The target is magnesium chelatase from Cyanophyceae; the sequence may be one domain of it: MVNETFINDPEMRQRLMELNPHSFRRIVGTLLEVNGRGYWETSEENIAQLQELYQVIEDRIEGVSGG
The starting binder is a nanobody, numbered straight through from its first residue: EVQLVESGGGLVQPGGSLRLSCAASGRTSSISAMAWFRQAPGQEREFVAGILWDIGVGLYADSVRGRFTNSRDNSKNTLYLQMNSLRAEDTAVYYCAAVLRSLKPITLDEEDMDYWGQGTLVTVSS

A model of the two together, with the target as the first chain:
Amino acid sequence: MVNETFINDPEMRQRLMELNPHSFRRIVGTLLEVNGRGYWETSEENIAQLQELYQVIEDRIEGVSGG
Amino acid sequence: EVQLVESGGGLVQPGGSLRLSCAASGRTSSISAMAWFRQAPGQEREFVAGILWDIGVGLYADSVRGRFTNSRDNSKNTLYLQMNSLRAEDTAVYYCAAVLRSLKPITLDEEDMDYWGQGTLVTVSS
């Protein structure tokens, strides 16, 4: 019903990261925002994965890996 | 420039159904999300439903989830809102809105919409 394919597809996540990490960050951030507002429902596991992914993308954009 | 034109509003009995349309024209490739808002007399405009353009994810306010379904017609560049099981409290002017691409997460706050349609009135008789 909701197209969440990238959350559970490591190859798609990697391709999106390489293609345009800024757009990927916007997509992930938007999903977290609309979930927090109650507009989009998904599992707690998916939310945890999106929160981790958001941080990974942020680190990629800032060029920081492990500090 | 993006232009949005709503249609499909009307008078319907409680429990009935109605389908709204929002035709987008102009630089529609710039759109990152489209949404339906509604405003009842004496109330602020509120989010109803929307779609994230790039990934096709549907969004719904709790009050309409399970009753309203949005969809996109690829061939007509049109967003639809199928409204089922209508109630008196669904009576409002319904607006289509669009958000353009940017680097910031989309909030779906009324203040952050880039373009608005004219609105179409839905009246559910009590």
Structures and outcomes alike are computed: each effect comes from how a structure prediction model scores the interface, and no experiment has confirmed any of them.

## Step 1: Leu52, Arg101, Ser102 and Thr107

Four mutations come together: Leu52→Ile in CDR2, and Arg101→Asp, Ser102→Asn and Thr107→Leu in CDR3. In the parent sequence, Leu52 rests against the target's Thr30, Arg101 sits near the like-charged Arg26, and the backbones of Ser102 and Thr107 hydrogen-bond to Arg26 and Arg37. In this model, the set appears to leave the binder worse at binding the target, so the parent stays. Asp101 does gain a salt bridge with Arg26, but Leu107 now lies against Glu33, perhaps a poor match of oily and charged side chains.

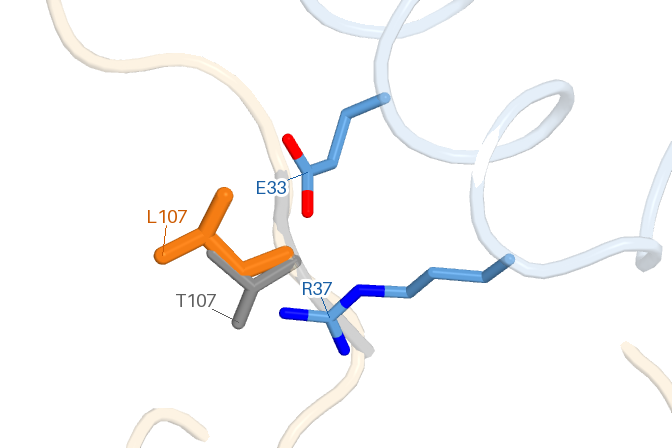
Thr107→Leu beside the target's Glu33 and Arg37, with the old side chain gray, the new one orange and target residues blue. In every panel, a dashed line is a polar contact in that particular model; only those that persist from model to model count as bonds in the text.

## Step 2: Leu59 and Ile106

Next come Leu59→Ile in CDR2 and Ile106→Asn in CDR3. Leu59 lies against the target's Val34 and Trp40; Ile106 covers Thr30 and hydrogen-bonds to it through its backbone. On this prediction, the pair would make binding weaker, and the parent is kept. Ile59 holds its contacts and adds Tyr39. Asn106 keeps the backbone bond but no longer covers Thr30, possibly because a polar side chain gives up oily contact there.

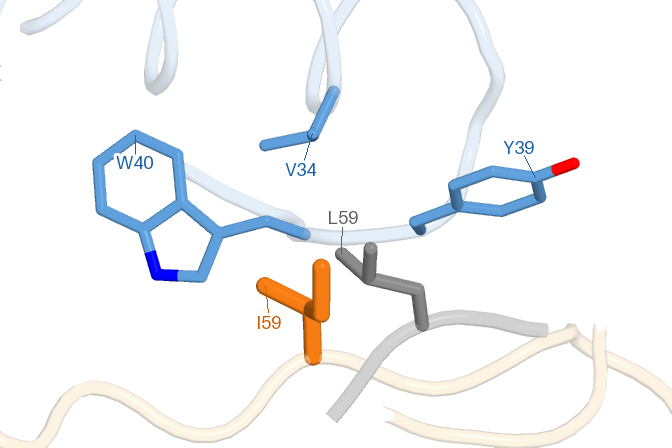
Leu59→Ile beside the target's Val34, Tyr39 and Trp40.

## Step 3: Leu52, Ile55, Gly58 and Leu103

The mutations are Leu52→Met, Ile55→Asp and Gly58→Leu in CDR2, with Leu103→Pro in CDR3. Leu52 touches Thr30, and Ile55 nestles against the target's Ile27 and Leu31. Gly58 only grazes Tyr39 and Trp40, as Leu103 does His22 and Arg26. The modeled complex suggests that this set, versus the parent sequence, greatly loosens binding to the target; it is dropped. The model cannot settle on how the variant sits, so there are no new contacts to read. One plausible problem is Asp55, which puts a charge where an oily side chain met oily neighbors.

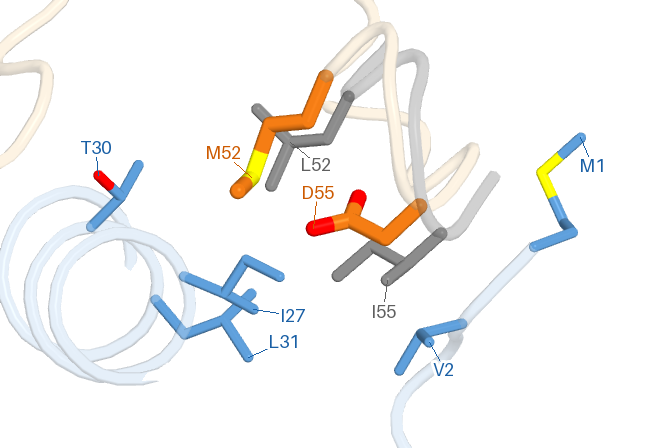
Ile55→Asp and Leu52→Met, near the target's Ile27, Thr30 and Leu31.

## Step 4: Leu52, Leu59 and Pro105

Here Leu52→Phe and Leu59→Phe change CDR2, and Pro105→Val changes CDR3. The two leucines touch Thr30 and the Val34–Trp40 pair respectively, while Pro105 lies on the target's Gly29. These three mutations against the target: strongly unfavorable, by prediction. The parent stands. Again the placement is too uncertain to give reliable contacts. Two larger aromatic rings may crowd a surface that leucine fits, though the valine could contribute too.

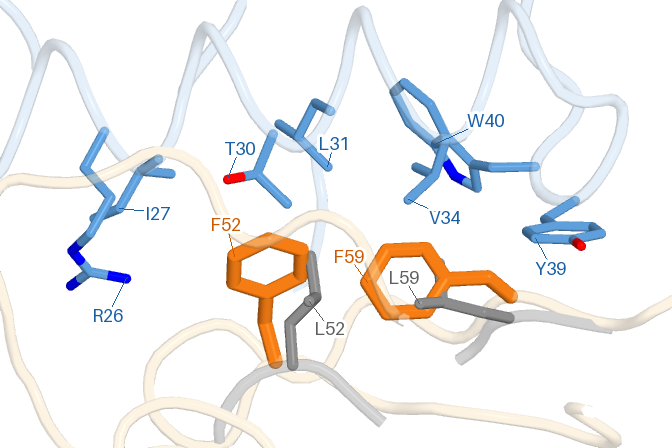
Leu59→Phe and Leu52→Phe, near the target's Thr30, Val34 and Trp40.

## Step 5: Leu52, Val57, Lys104 and Pro105

It is through Leu52→Thr, Val57→Arg, Lys104→Val and Pro105→Gly that the binder is now modified. Leu52 and Pro105 have the contacts just described, Val57 lies against the target's Leu31 and Trp40, and Lys104 comes only loosely near Arg26. The predicted affinity for the target falls far, and the parent is retained. No dependable arrangement emerges. Arg57 may be part of the trouble, since it swaps an oily side chain for a charged one beside Leu31.

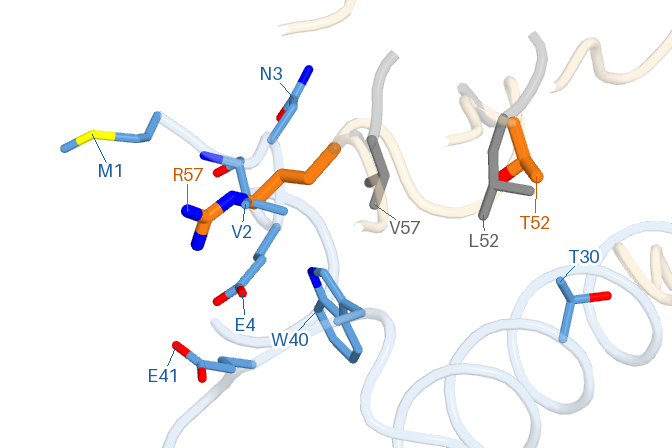
Val57→Arg and Leu52→Thr, with the variant laid onto the earlier design's pose, near the target's Thr30 and Trp40.

## Step 6: Leu52, Leu59, Pro105 and Ile106

This step combines Leu52→Phe and Leu59→Val in CDR2 with Pro105→Ile and Ile106→Val in CDR3. The parent residues touch Thr30, Val34 and Trp40, Gly29, and Thr30 again. The variant is likely to bind the target far less avidly than the parent sequence, which remains in place. Yet Phe52 reaches Val34 as well as Thr30, Val59 adds Tyr39, and Ile105 adds Glu33. Only Val106 loses ground, keeping its backbone bond but not its cover of Thr30. The contacts alone don't explain so large a drop.

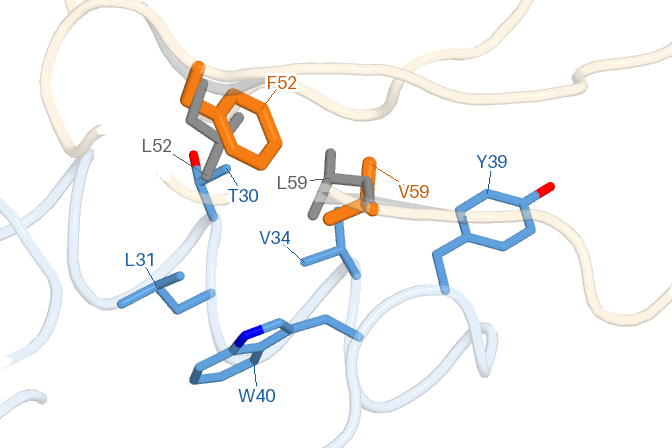
Leu59→Val and Leu52→Phe beside the target's Thr30, Val34 and Trp40.

## Step 7: Gly58, Leu59, Leu103 and Thr107

The mutations are Gly58→Val, Leu59→Ile, Leu103→Ile and Thr107→Trp. Leu59 is the main contact among the old residues, against Val34 and Trp40; Thr107 offers its backbone to Arg37, and Gly58 and Leu103 make only light contact. In this model, the combination appears to leave the binder much worse at binding the target. The parent carries on. The variant has no trustworthy placement. Trp107 is far bulkier than threonine and may not fit, but nothing here isolates it.

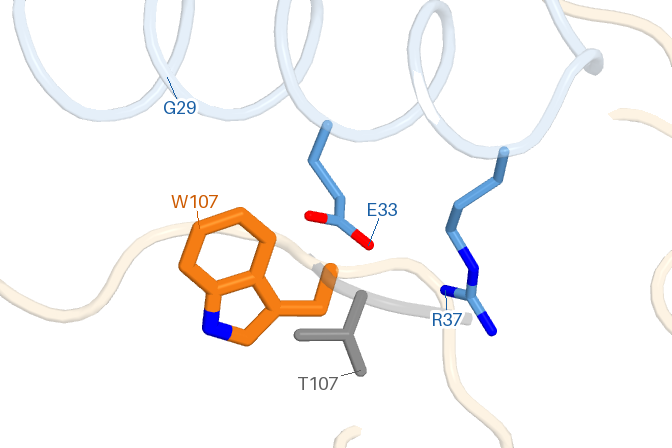
Thr107→Trp, near the target's Gly29, Glu33 and Arg37.

## Step 8: Leu59, Leu108 and Asp109

Leu59→Tyr joins two CDR3 mutations, Leu108→Pro and Asp109→Gly. Besides Leu59's usual contacts, Leu108 lies against the target's Tyr39, and Asp109 forms a salt bridge with Arg37. On this prediction, the three mutations would make binding weaker, so the parent is unchanged. Tyr59 trades Trp40 for Tyr39, and Pro108 touches both Arg37 and Tyr39. Gly109 has no side chain to pair with Arg37, and that lost charge pairing is a likely cost.

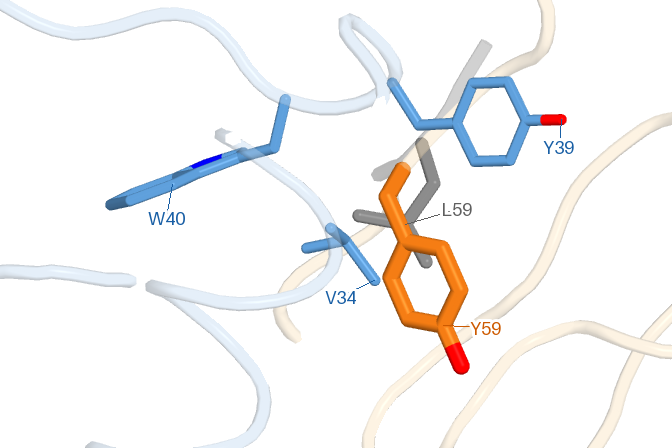
Leu59→Tyr beside the target's Val34, Tyr39 and Trp40.

## Step 9: Asp54, Gly56 and Ser102

Now Asp54→Glu and Gly56→Asp change CDR2, and Ser102→Thr changes CDR3. Asp54 has a salt bridge with the target's Arg26, Gly56 has no steady contact, and the backbone of Ser102 hydrogen-bonds to Arg26. The modeled complex suggests that this trio, versus the parent sequence, tightens binding to the target. It becomes the new parent. Glu54 keeps the salt bridge, Thr102 keeps the backbone bond, and Asp56 still touches nothing steadily. Extra negative charge near a target surface rich in arginine may help, but no single mutation can be credited.

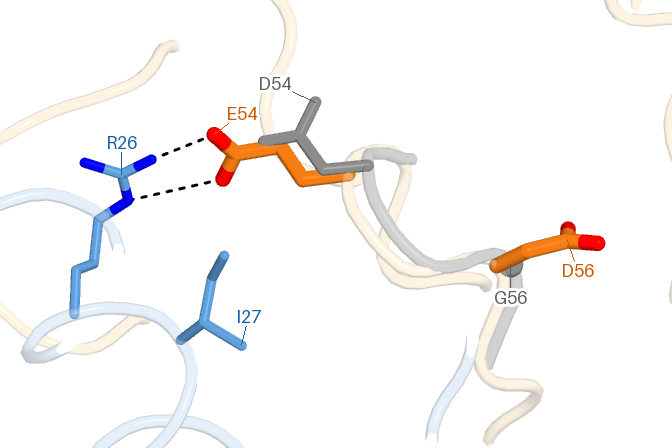
Asp54→Glu and Gly56→Asp, near the target's Arg26 and Ile27.

## Step 10: Ile55, Leu59 and Thr107

From this parent come Ile55→Met, Leu59→Ile and Thr107→Gln. Ile55 lies against the target's Val2, Ile27 and Leu31 and shares a backbone bond with Asn3; Leu59 touches Val34, Tyr39 and Trp40; Thr107 bonds to Arg37 through its backbone. These mutations against the target: strongly unfavorable, as modeled, and the parent holds. Met55 shifts to Arg15, Leu16 and Ile27, Ile59 keeps its contacts, and Gln107 meets Glu33 instead. Leu31 loses both Ile55 and Val57 as partners, which may leave an oily residue poorly covered.

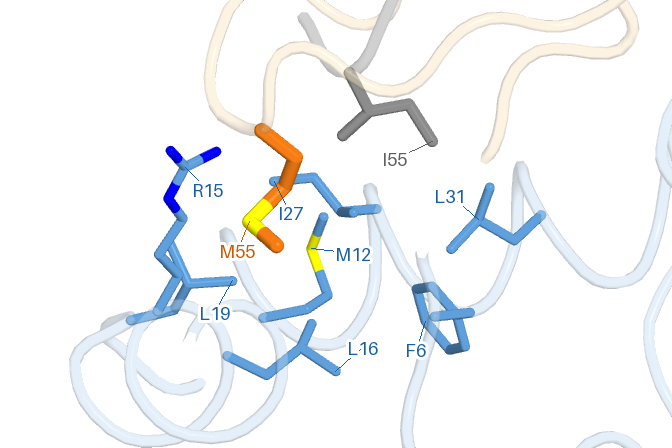
Ile55→Met beside the target's Arg15, Leu16, Ile27 and Leu31.

## Step 11: Ala33, Val57, Leu103 and Leu108

It is through Ala33→Leu in CDR1, Val57→Thr in CDR2, and Leu103→Asp and Leu108→Pro in CDR3 that the binder is modified. Ala33 has no steady contact. Val57 touches Leu31 and Trp40, Leu103 lies on His22, and Leu108 skims Val34 and Tyr39. The predicted affinity for the target rises, and the variant becomes the parent. Thr57 moves to Met12 and Trp40, Pro108 rests on Val34, Arg37 and Tyr39, and Asp103 comes lightly near His22 and Arg25. A negative charge near Arg25 may help, though the four mutations remain unseparated.

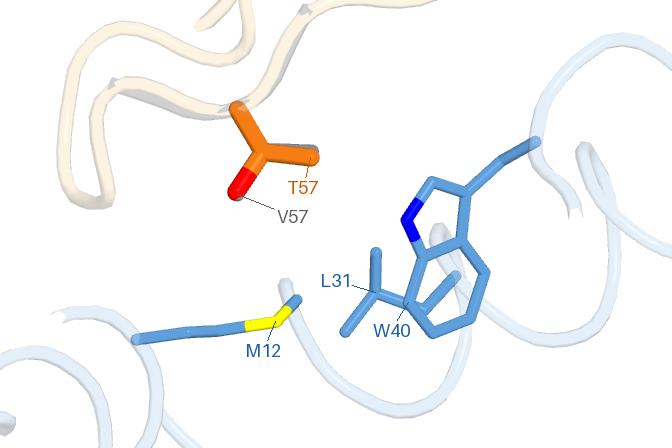
Val57→Thr, with the old binder laid onto the new pose, near the target's Met12, Leu31 and Trp40.

## Step 12: Glu54 and Ile106

The pair is Glu54→Asp and Ile106→Ser. Glu54 now both pairs with Arg26 and lies against Ile27; Ile106 covers Thr30 and bonds to it through its backbone. The variant is likely to bind the target less avidly than the parent sequence, which stays. Asp54 keeps the salt bridge but loses Ile27, and Ser106 keeps the backbone bond but loses its cover of Thr30. Both new side chains are smaller, which plausibly explains the lost contact.

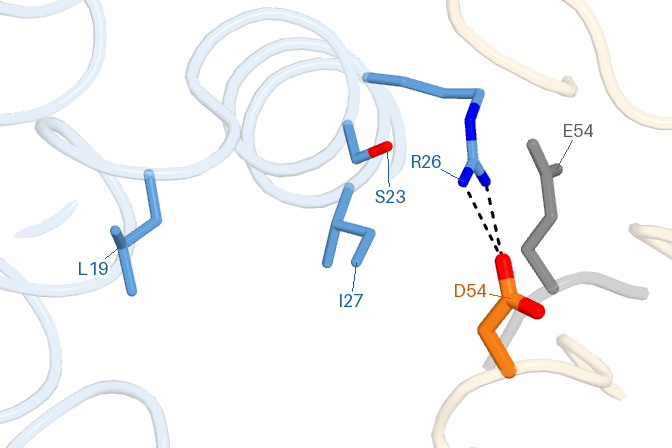
Glu54→Asp, near the target's Arg26 and Ile27.

## Step 13: Leu33, Glu54, Asp56 and Thr57

Four positions return to earlier residues: Leu33→Ala, Glu54→Asp, Asp56→Gly and Thr57→Val. Leu33 has no steady contact, Glu54 holds Arg26 and Ile27, Asp56 now forms a salt bridge with the target's Arg15, and Thr57 touches Met12 and Trp40. In this model, the reversals appear to leave the binder much worse at binding the target, and the parent survives. Asp54 keeps only Arg26, Val57 returns to Leu31 and Trp40, and Gly56 touches nothing. Losing the negative charge opposite Arg15 is one likely cost.

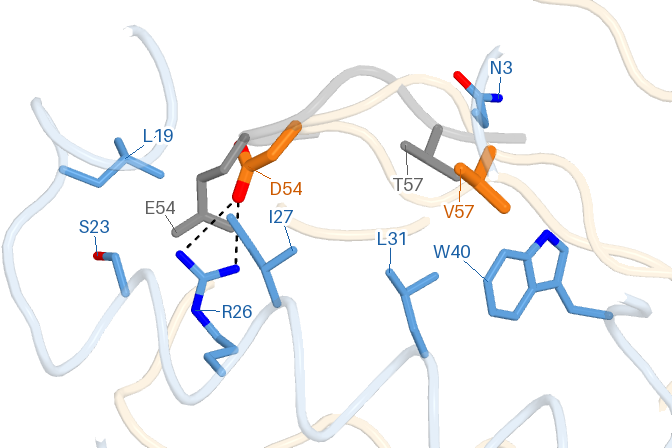
Glu54→Asp and Thr57→Val, near the target's Arg26, Ile27, Leu31 and Trp40.

## Step 14: Ile55, Thr57 and Ile106

The mutations are Ile55→Arg, Thr57→Val and Ile106→Met. Ile55 is well buried against Arg15, Leu16, Ile27 and Leu31, while Thr57 and Ile106 have the contacts already described. On this prediction, the set would make binding far weaker, so the parent remains. Arg55 keeps only Ile27, Val57 turns to Leu31 and Trp40, and Met106 adds Arg26 to Thr30. A positive charge probably suits neither the oily neighbors nor nearby Arg15.

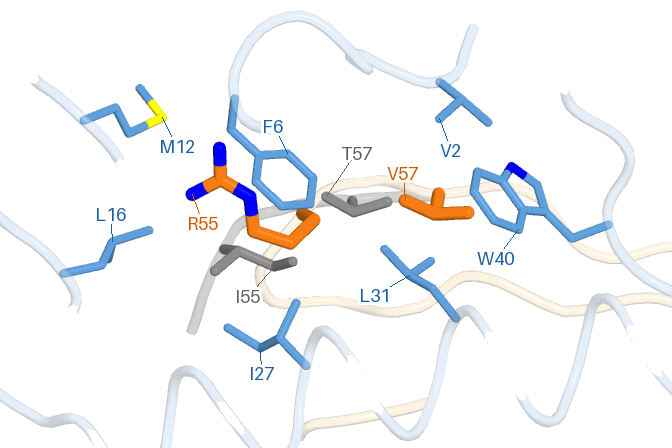
Ile55→Arg and Thr57→Val, near the target's Leu16, Ile27, Leu31 and Trp40.

## Step 15: Trp53 and Arg101

Trp53→Ile in CDR2 pairs with Arg101→Lys in CDR3. Trp53 has no steady contact; Arg101 lies along the target's Arg26 despite their like charges. The modeled complex suggests that the pair, versus the parent sequence, tightens binding to the target, and it is carried forward. Lys101 still lies along Arg26, Ile53 touches nothing steadily, and Asp56 loses its salt bridge with Arg15. The contacts don't clearly account for the gain.

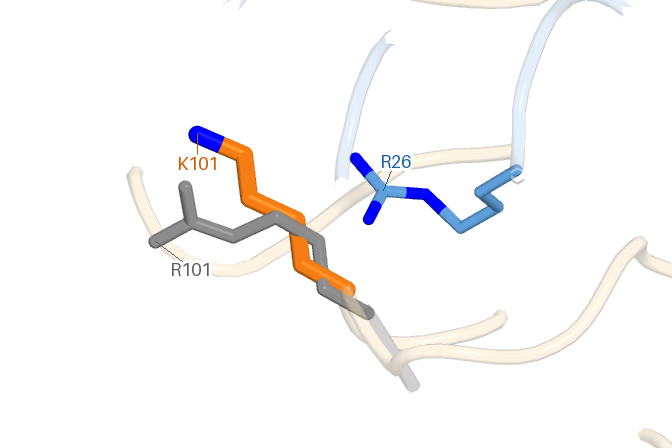
Arg101→Lys beside the target's Arg26.

## Step 16: Leu52, Lys101, Thr107 and Asp109

Now come Leu52→His, Lys101→Ser, Thr107→Val and Asp109→Lys. Leu52 covers Thr30 and Leu31, Lys101 lies on Arg26, Thr107 on Glu33, and Asp109 is paired with Arg37. These mutations against the target: strongly unfavorable, on the model's estimate. The parent is kept. His52 loses Leu31, Ser101 touches nothing, and Val107 adds Val34. Lys109 faces Arg37 with the same charge, so a salt bridge probably gives way to repulsion.

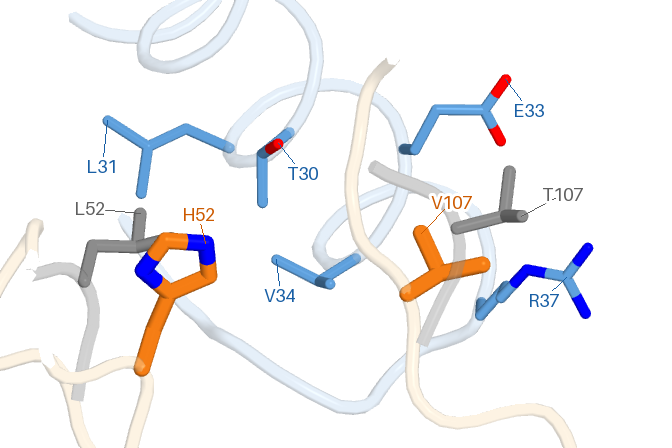
Thr107→Val and Leu52→His, near the target's Thr30, Leu31, Glu33 and Val34.

## Step 17: Thr102 and Ile106

It is through Thr102→Ile and Ile106→Val that the binder is modified. Both parent residues make backbone hydrogen bonds, Thr102 to Arg26 and Ile106 to Thr30, which Ile106 also covers. The predicted affinity for the target falls, and the parent stays. Both bonds survive, and Val106 even adds Arg26. The losses lie elsewhere: Ser32 drops its hydrogen bond to Arg26, Leu52 leaves Leu31, and Ile55 leaves Arg15. Why these mutations would disturb those residues is not clear.

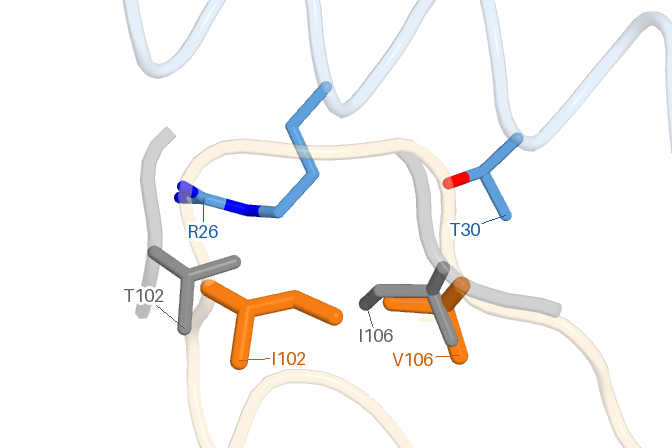
Ile106→Val and Thr102→Ile beside the target's Arg26 and Thr30.

## Step 18: Glu54, Leu59 and Pro105

The mutations are Glu54→Asp, Leu59→Tyr and Pro105→Asn. Glu54 holds Arg26 and Ile27, Leu59 touches Val34 and Trp40, and Pro105 lies on Gly29 and Tyr54. The variant is likely to bind the target far less avidly than the parent sequence, which is retained. Asp54 keeps both partners, Tyr59 adds Tyr39, and Asn105 hydrogen-bonds to Tyr54. Ile55 and Asp56 both lose Arg15, but the contacts don't explain the size of the fall.

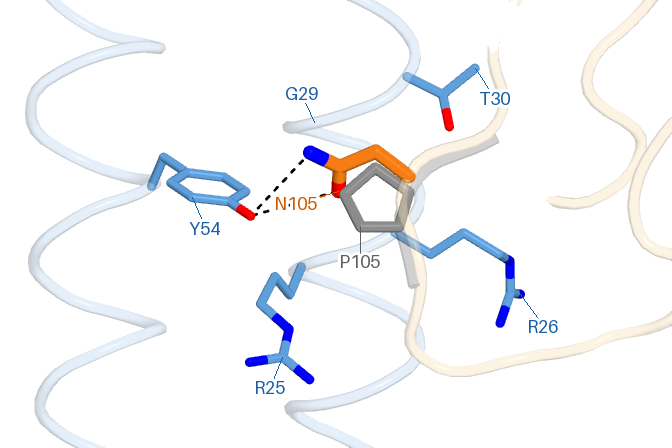
Pro105→Asn beside the target's Gly29 and Tyr54.

## The final design

The best design is the parent that emerged from step 15, predicted to bind far better than the starting sequence: EVQLVESGGGLVQPGGSLRLSCAASGRTSSISLMAWFRQAPGQEREFVAGILIEIDTGLYADSVRGRFTNSRDNSKNTLYLQMNSLRAEDTAVYYCAAVLKTDKPITPDEEDMDYWGQGTLVTVSS

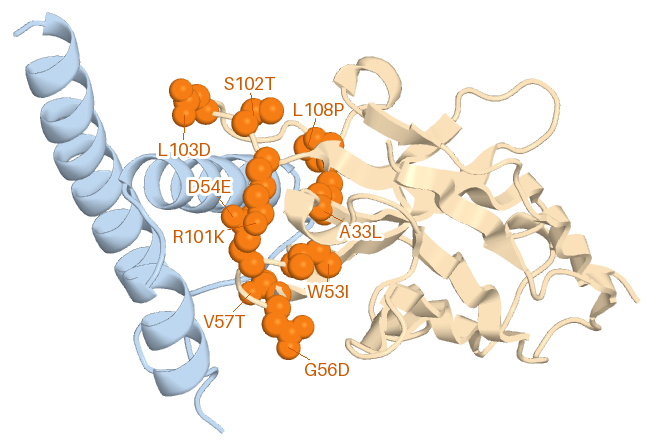
The whole final complex, with the target pale blue, the binder pale orange and the side chains that differ from the start shown as orange spheres.

## What this target wants from a binder

The predictions favor an oily CDR2 core. Leu52, Ile55 and Leu59 cover Thr30, Leu31, Ile27, Val34 and Trp40, and every replacement tried there does worse, including other oily residues. Each was tried in company, so the blame stays shared. Position 57 accepts threonine in the best design; arginine appears only in a failed set.

Around that core, the target's arginines favor negative charge. Glu54 pairs with Arg26, Asp56 lies by Arg15, and Asp109 pairs with Arg37. Glycine or lysine at 109 accompanies weaker predicted binding, as does each return from Glu54 to aspartate. Asp103, near His22, belongs to a favorable set. Charge is not everything, though: Asp101 gains a salt bridge in a set that still does worse, while Lys101 is part of the best design.

In CDR3, Pro105 and Ile106 suit Gly29, Tyr54 and Thr30, and no substitute tried at either position comes out ahead. Thr107 likewise outlasts leucine, tryptophan, glutamine and valine. Pro108 appears in both a better and a worse set, so its own value is uncertain.

What to avoid, on these predictions, is charge within the oily core, positive charge facing Arg37, and bulky aromatic rings at 52 and 59. Keeping a contact, or even adding one, is no guarantee of stronger predicted binding.